# Designing an antibody Fv against a WYL domain-containing protein

The target is a WYL domain-containing protein from Alphaproteobacteria.

Target sequence: MLTTITNAIATQSRLSISYDPGMRIIEPHAIGYSKDGNILIRAYQTEGVSASGEHENWKLFRLDRLIVANDNGQHFDGPRPDYKKGDKAMKGGIIAEL

Starting Fv, numbered sequentially along each chain: VH: QVQLQESGAGLVKPSETLSLTCGVAGGSISDYWWSWIRQPPGKGLEWIGEINDDGITFYNPSLKSRVTISVDTSKSQFSLKLSSVTAADTAVYYCARLASEGGHGPKMDYWGQGTLVTVSS VL: DIQMTQSPSILSASVGDRVTITCRASQSLFGLLAWYQQKPGKAPTLVIYDASNLQSGVPSRFSGTESGTEFTLTISSLQPDDFATYYCQQTFSRLSTFGQGTKLEIK

Modelled complex:
Amino acid sequence: MLTTITNAIATQSRLSISYDPGMRIIEPHAIGYSKDGNILIRAYQTEGVSASGEHENWKLFRLDRLIVANDNGQHFDGPRPDYKKGDKAMKGGIIAEL
Amino acid sequence: QVQLQESGAGLVKPSETLSLTCGVAGGSISDYWWSWIRQPPGKGLEWIGEINDDGITFYNPSLKSRVTISVDTSKSQFSLKLSSVTAADTAVYYCARLASEGGHGPKMDYWGQGTLVTVSS
Amino acid sequence: DIQMTQSPSILSASVGDRVTITCRASQSLFGLLAWYQQKPGKAPTLVIYDASNLQSGVPSRFSGTESGTEFTLTISSLQPDDFATYYCQQTFSRLSTFGQGTKLEIK
């Protein structure tokens, strides 16, 4: 799971993920630890379900709630607008980022 | 090449504070996490806690009430204080570098040689 | 708190044997597990990180795998230098925990 996400960040690959309440397509931008020690993924969602009703927007996913992640062969051109390195949600240490 | 070395008193009286320093040579203290690990004689490894150069800490819950880890980036040092020690705190104490940035998860890639601290009256 | 259970506690083997050491986690770790080797009187040294990645300088006879909550360290053909104590460490939580260790002894 970790390697799939870190490779997708490095290669700017889209992922198909299963994350409550269902399937999503995301562009992963960073992965790291919160200040509470949980692993978070900063990604731009392009398609799929949303509990908040925002089907296309920035999301912050917990790795321990992510059921499936597959590289679907799609790529994205670079960081989405408003992306910033050194994600403030990841004070426990960044593993990989754009 | 990064080198770590523990220093401090090898003998501590019960109820007093154990205090150790880890010196970091041959590399930057920034952009890494710095860990303390202990090993009672003949026993396994126990993670104590860790700190980064911004002073953010994580502590072993079983020790958290007695542990303080600090960093002095100007001296390339980080330190451990363990209060209210008993004979159960007798152990070899190691410092280690924790590396995680670069697309991999955390790993302790450099360790100090260890120092024995005995708690005895 | 994530519990790590290592087995066996002691493993006796001969040079040339294939040996397997196991760690079981109380929950999924998503591949965030490291293996360390420790010789008597020495500090531990990193062998495997992220469940299956060899640390630089570690011989290719070492390998690691993950299946569910079970992690294995395998030495394909045991050498004299491999007799040591081995520890797993979960790194999924920043509140890290070690397994209790496996001592690998010459038979």

Every structure and binding outcome here is a computed prediction, and none has been measured.

## 1. Heavy-chain S100F

Problem: Heavy-chain S100, in CDR-H3, only grazes target I94 and I95. Does the S100F variant show enhanced predicted affinity over the starting design, our first template?

Solution: Yes, greatly enhanced. The phenylalanine rests against target Y33, G93, I94 and I95. Its ring probably buries a nonpolar patch that serine is too small and polar to cover. This variant becomes the template.

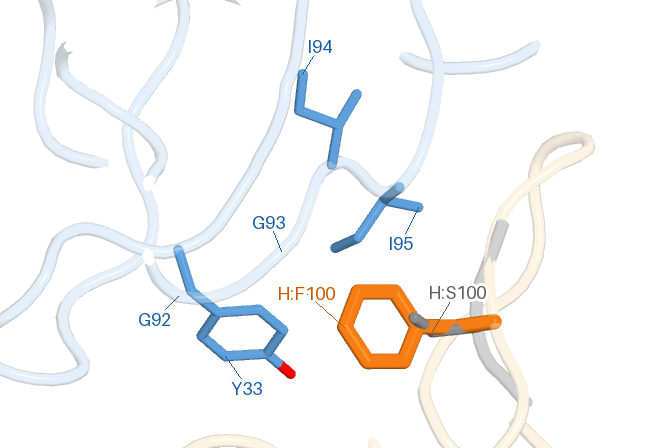
Heavy-chain S100F, with the old side chain in gray, the new one in orange, and target Y33, G92, G93, I94 and I95 in blue. Throughout, dashed lines are the polar contacts of just the one model drawn; the description keeps to bonds found in a majority of the models.

## 2. Light-chain R94H

Problem: Light-chain R94, in CDR-L3, lies against target Y33 and G37 and hydrogen-bonds to the backbone of target G92. Is R94H likely to make the binder stickier?

Solution: No, predicted binding is about unchanged. Histidine keeps those contacts, adds packing against target G92 and makes a backbone-to-backbone hydrogen bond with target G37. Light-chain F92 also reaches target L63 and D64. Histidine seems an adequate substitute, but the extra contacts bring no clear gain, and the template keeps R94.

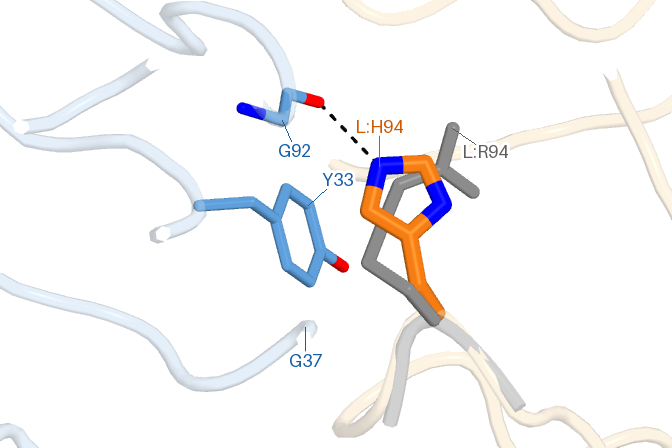
Light-chain R94H beside target Y33, G37 and G92.

## 3. Heavy-chain F100N

Problem: Heavy-chain F100 now covers target Y33, G93, I94 and I95 from CDR-H3. Would F100N be a step backward?

Solution: Yes, predicted binding worsens sharply. Asparagine only skims the same patch. Like serine, it is small and polar, which supports the idea that this site needs a large hydrophobic surface. F100 stays.

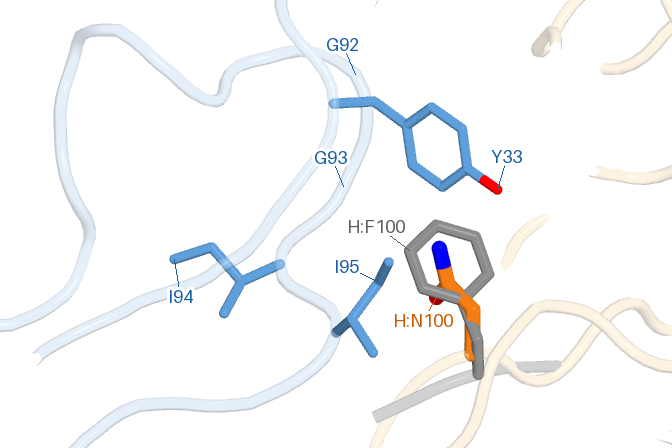
Heavy-chain F100N with target Y33, G92, G93, I94 and I95.

## 4. Heavy-chain P106I

Problem: Heavy-chain P106, in CDR-H3, leans on target Y33. What is the verdict on P106I: tighter, looser or the same?

Solution: Much looser, by prediction. The variant cannot be placed reliably on the target, so there are no contacts to interpret. Proline restricts the backbone and may hold the loop in a shape that isoleucine cannot. The template keeps P106.

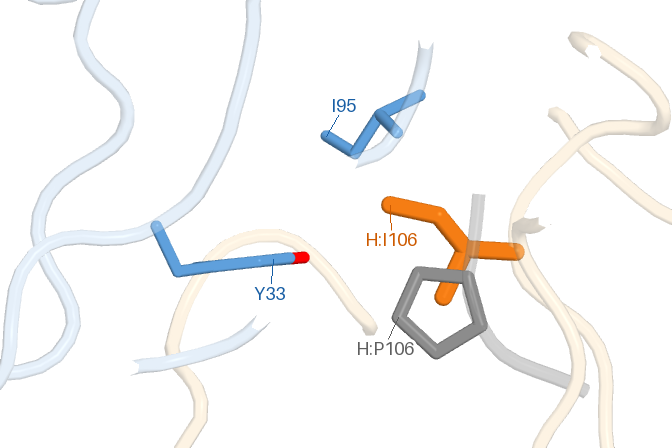
Heavy-chain P106I with target Y33 and I95.

## 5. Light-chain D50W

Problem: Light-chain D50, in CDR-L2, makes glancing contact with target L2. Does the D50W variant show enhanced predicted affinity over the template?

Solution: No, diminished, even though tryptophan settles against target L2, T6 and I95. The contacts do not explain the loss. Perhaps giving up the aspartate's charge costs more than the new packing returns. D50 is retained.

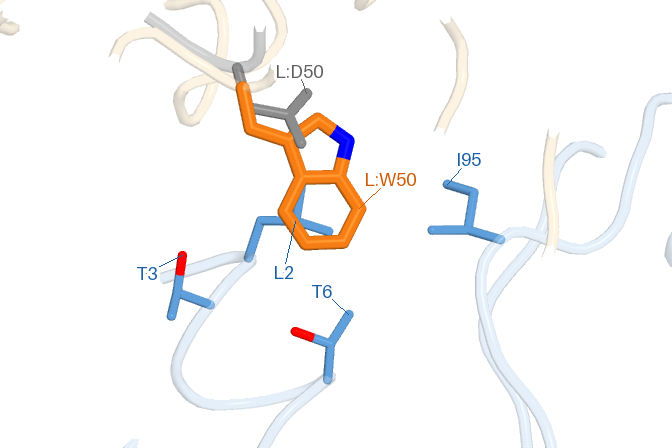
Light-chain D50W alongside target L2, T3, T6 and I95.

## 6. Light-chain F92M

Problem: Light-chain F92, in CDR-L3, sits against I39 on a target strand. Is F92M likely to make the binder stickier?

Solution: Yes, it is predicted to be stickier. Methionine keeps target I39 and extends to L63 and D64 in a target helix, while light-chain R94 gains a backbone-to-backbone hydrogen bond with target G37. A flexible side chain may fit this template more easily than a rigid ring. F92M joins the template.

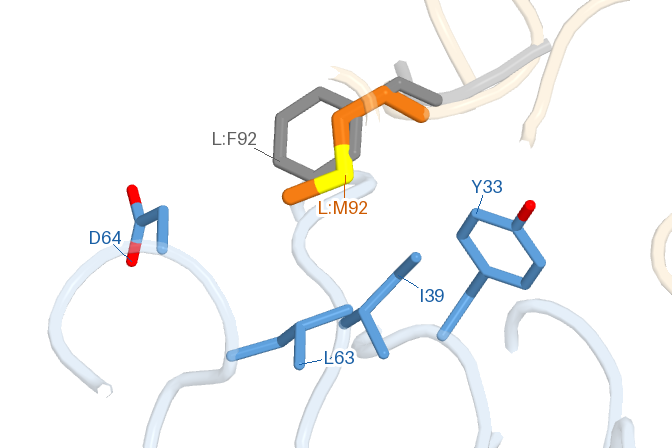
Light-chain F92M with target Y33, I39, L63 and D64.

## 7. Light-chain L32W

Problem: Light-chain L32, in CDR-L1, meets L2 in a target helix. Would L32W be a step backward?

Solution: Yes, a large one in the prediction. Tryptophan lies against target Y33 and I95 instead. Light-chain F30 and M92 pick up target L2, and the M92 backbone hydrogen-bonds to target Y33. However, heavy-chain F100 loses target I95, heavy-chain P106 loses target Y33, and light-chain F30 loses target L63. The bulky ring appears to compete with CDR-H3 for the same surface, and L32 stays.

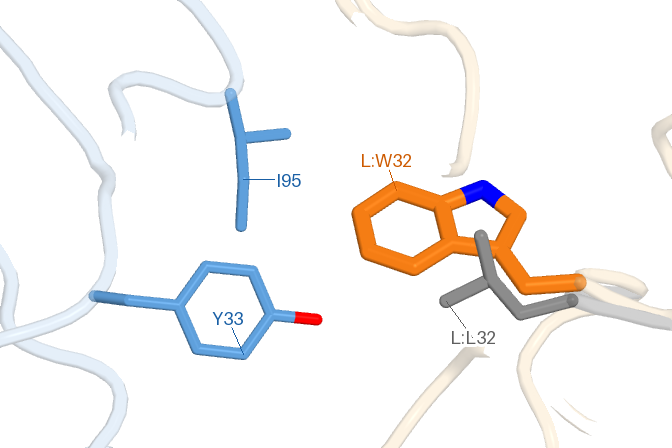
Light-chain L32W with target Y33 and I95, the old binder overlaid on the new pose.

## 8. Light-chain S93I

Problem: Light-chain S93, in CDR-L3, brushes target Y33 and G37. Does S93I make predicted binding tighter, looser or the same?

Solution: Looser. Isoleucine only grazes target G37, and neighboring light-chain M92 comes off target I39. The branched side chain may disturb the loop while adding little packing of its own. The template keeps S93.

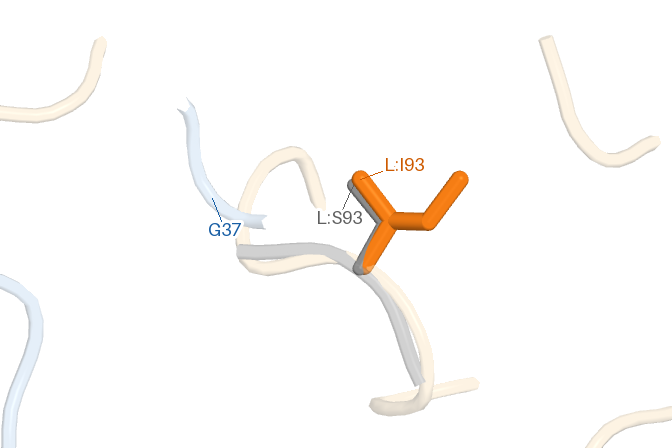
Light-chain S93I beside target G37.

## 9. Heavy-chain F58R

Problem: Heavy-chain F58, in CDR-H2, lies across target K35, D36, G37 and G92. Does the F58R variant show enhanced predicted affinity over the template?

Solution: No, greatly diminished, and no trustworthy binding geometry emerges. Although arginine could in principle pair with target D36, it would also bring positive charge near target K35. A flat, neutral ring probably suits this glycine-rich surface better. F58 remains.

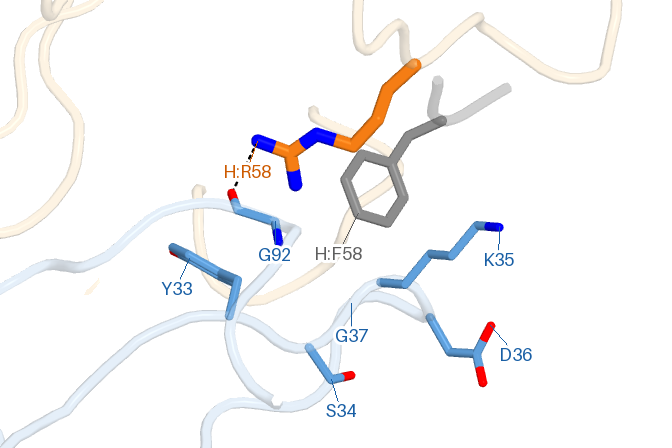
Heavy-chain F58R with target Y33, S34, K35, D36, G37 and G92.

## 10. Heavy-chain H104G

Problem: Heavy-chain H104, in CDR-H3, has only faint contact with target I95. Is H104G likely to make the binder stickier?

Solution: No, it is expected to be less sticky. Glycine has similarly faint contact with target I95, so the contacts offer no explanation. Another glycine in an already glycine-rich loop may make it costlier to order on binding. H104 stays.

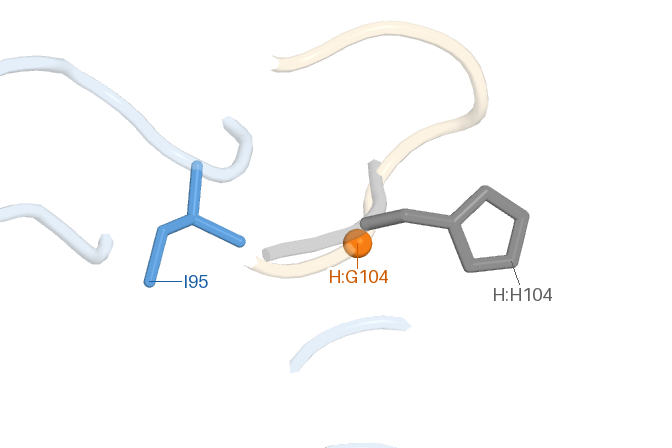
Heavy-chain H104G beside target I95.

## 11. Light-chain R94F

Problem: In CDR-L3, light-chain R94 rests on target Y33 and G37 and hydrogen-bonds to the target backbone at G37 and G92. Would R94F be a step backward?

Solution: Yes, modelled binding is far worse, and the binder's placement becomes uncertain. Unlike arginine and histidine, phenylalanine has no side-chain donor for the backbone of target G92, which may account for the difference. The template is unchanged.

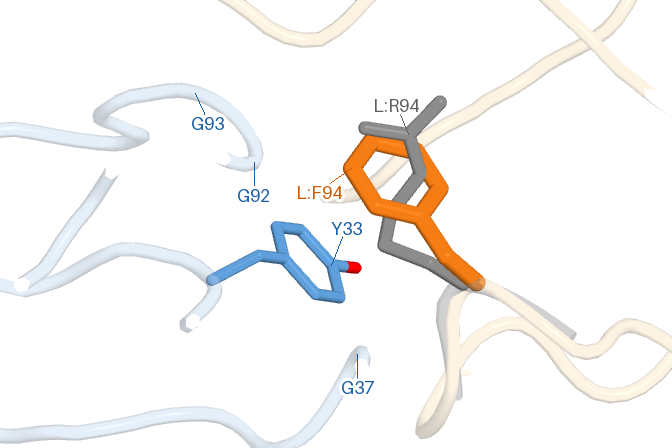
Light-chain R94F with target Y33, G37, G92 and G93.

## 12. Light-chain D50N

Problem: Light-chain D50, in CDR-L2, just reaches target L2. D50N keeps its shape but removes its charge. Is the verdict tighter, looser or the same?

Solution: Looser, according to the prediction. Asparagine grazes target L2 much as aspartate does. Since tryptophan also fares worse here, the negative charge may matter, although no contact shows why. D50 stays.

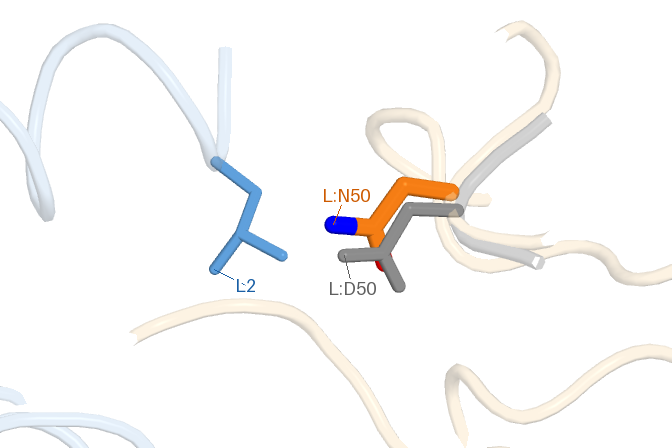
Light-chain D50N beside target L2.

## 13. Heavy-chain F58M

Problem: The ring of heavy-chain F58, in CDR-H2, spans target K35, D36, G37 and G92. Does the F58M variant show enhanced computed affinity over the template?

Solution: No, diminished. Methionine holds on to target K35 alone. That lysine also gains packing from heavy-chain I56 and a hydrogen bond from the backbone of heavy-chain T57, but these apparently cannot replace the ring's broad coverage. The template keeps F58.

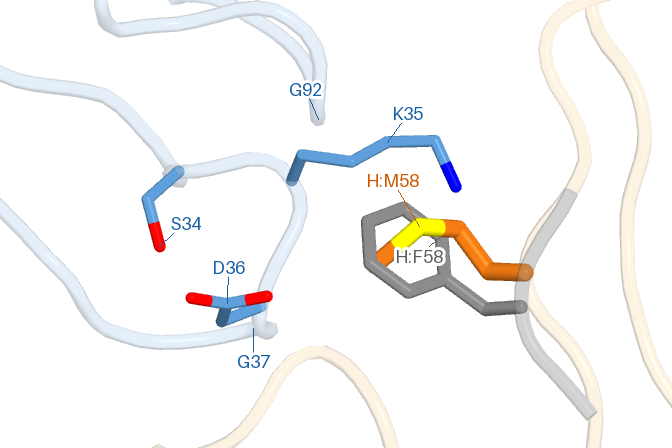
Heavy-chain F58M with target S34, K35, D36, G37 and G92.

## 14. Heavy-chain G105M

Problem: Heavy-chain G105, in CDR-H3, lightly touches target I95. Is G105M likely to make the binder stickier?

Solution: No, it is predicted to be far less sticky. Methionine finds no lasting partner on the target, and light-chain M92 loses target I39. Glycine may allow a backbone turn or a close fit that a long side chain disrupts. G105 is retained.

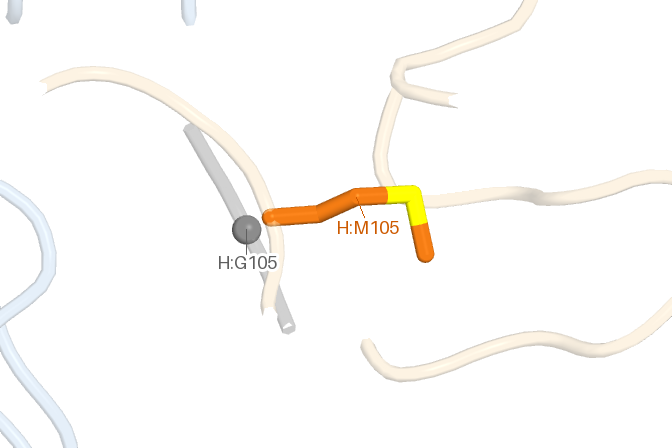
Heavy-chain G105M, with no target residue near enough to be drawn.

## 15. Light-chain R94Q

Problem: Light-chain R94 ties CDR-L3 to target Y33, G37 and G92 through packing and hydrogen bonds. Would R94Q, which keeps a polar side chain, be a step backward?

Solution: Yes, predicted binding falls steeply. Glutamine makes no consistent target contact and the binder shifts, separating heavy-chain I56 from target K91 and light-chain M92 from target I39. A hydrogen-bond donor alone seems insufficient. The larger flat groups of arginine and histidine may also supply necessary packing. R94 stays.

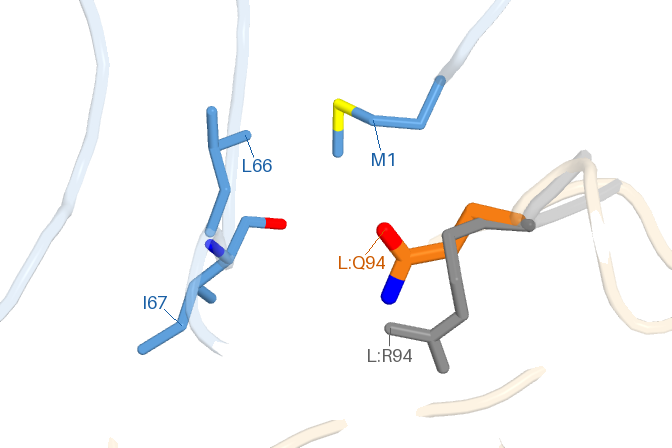
Light-chain R94Q with target M1, L66 and I67, the old binder overlaid on the new pose.

## 16. Heavy-chain G102W

Problem: Heavy-chain G102, in CDR-H3, has no persistent target contact in the current template. What is the verdict on G102W: tighter, looser or the same?

Solution: Tighter, in the prediction. Tryptophan lies against I9 and A10 in a target helix and A96 in a target strand, and it hydrogen-bonds to the backbone of target E97. Heavy-chain F100 also picks up packing against target I94, as it had when first introduced. The indole probably helps by covering unused nonpolar surface while offering a hydrogen-bond donor. G102W joins the template.

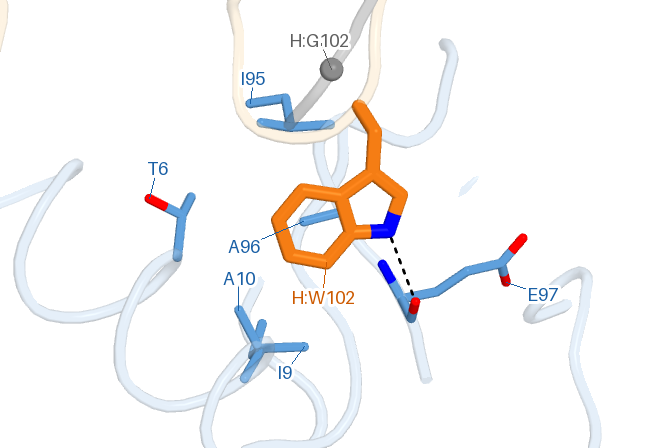
Heavy-chain G102W with target T6, I9, A10, I95, A96 and E97.

## 17. Light-chain M92F

Problem: Light-chain M92, in CDR-L3, now contacts target I39 and L63. Is M92F, a return to the starting residue, likely to make the binder stickier?

Solution: No, expected binding is about unchanged. Phenylalanine keeps only target I39. Methionine's earlier advantage does not show with heavy-chain W102 present, suggesting that it depends on the rest of the design. The template keeps M92.

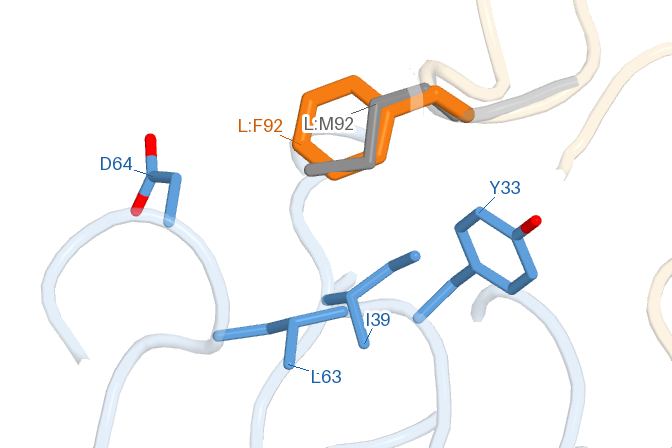
Light-chain M92F alongside target Y33, I39, L63 and D64.

## 18. Light-chain R94Y

Problem: Light-chain R94, in CDR-L3, still lies against target Y33 and G37 and hydrogen-bonds to the target backbone at G37 and G92. Would R94Y be a step backward?

Solution: Yes, computed binding is much worse. Tyrosine only skims target G37, and heavy-chain F58 loses its packing against that glycine. Like phenylalanine, tyrosine may have a ring too bulky for the space that arginine and histidine occupy. R94 remains.

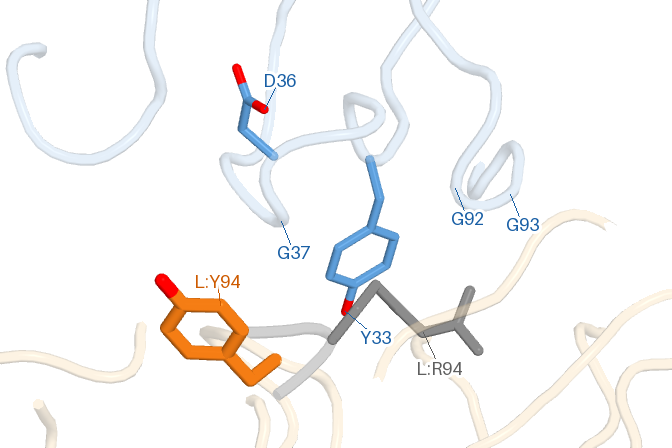
Light-chain R94Y with target Y33, D36, G37, G92 and G93.

## What this target wants from a binder

The best design combines heavy-chain S100F/G102W with light-chain F92M. It is predicted to bind far better than the start, and its interface is modelled with confidence.

Final Fv: VH: QVQLQESGAGLVKPSETLSLTCGVAGGSISDYWWSWIRQPPGKGLEWIGEINDDGITFYNPSLKSRVTISVDTSKSQFSLKLSSVTAADTAVYYCARLAFEWGHGPKMDYWGQGTLVTVSS VL: DIQMTQSPSILSASVGDRVTITCRASQSLFGLLAWYQQKPGKAPTLVIYDASNLQSGVPSRFSGTESGTEFTLTISSLQPDDFATYYCQQTMSRLSTFGQGTKLEIK

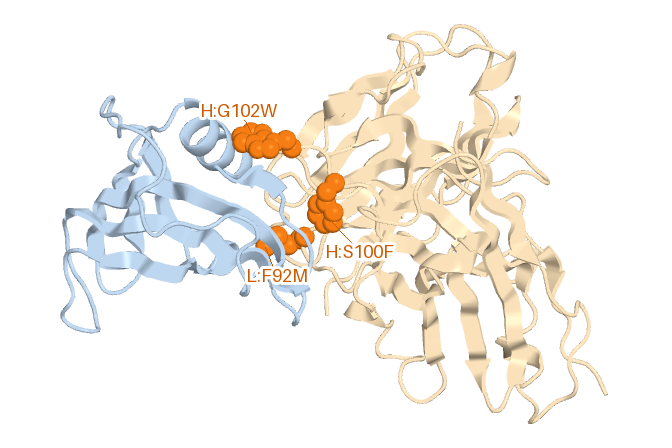
The final complex, with the target in pale blue, the binder in pale orange, and side chains that differ from the start as orange spheres.

In the heavy chain, the predictions favor aromatic side chains on the target's nonpolar and glycine-rich surfaces. F100, which brings the largest gain, covers target Y33 and G93 through I95. W102 bridges target I9, A10 and A96 and bonds to the backbone of target E97, while F58 spans target K35 through G37 and G92. In support, heavy-chain P106 rests on target Y33, heavy-chain W33 meets target G92, and heavy-chain G103 pairs backbones with target I95.

In the light chain, they favor a residue at position 94 that both packs against target Y33 and G37 and hydrogen-bonds to the backbone of target G92. Arginine does this, and histidine is the only replacement tried that matches it. Position 92 takes methionine or phenylalanine against target I39, and position 32 prefers leucine to tryptophan. Light-chain F30 adds packing against target M1, L63 and D64, and the backbone of light-chain T91 bonds to target Y33.

The predictions disfavor small polar residues at heavy-chain 100, loss of the ring at heavy-chain 58, and added bulk at heavy-chain 105 or light-chain 32 and 93. They also favor keeping heavy-chain P106 and H104 and light-chain D50, even though the latter two scarcely reach the target. Extra bulk appears to pay off where it covers free target surface without displacing a neighbor or removing a useful residue.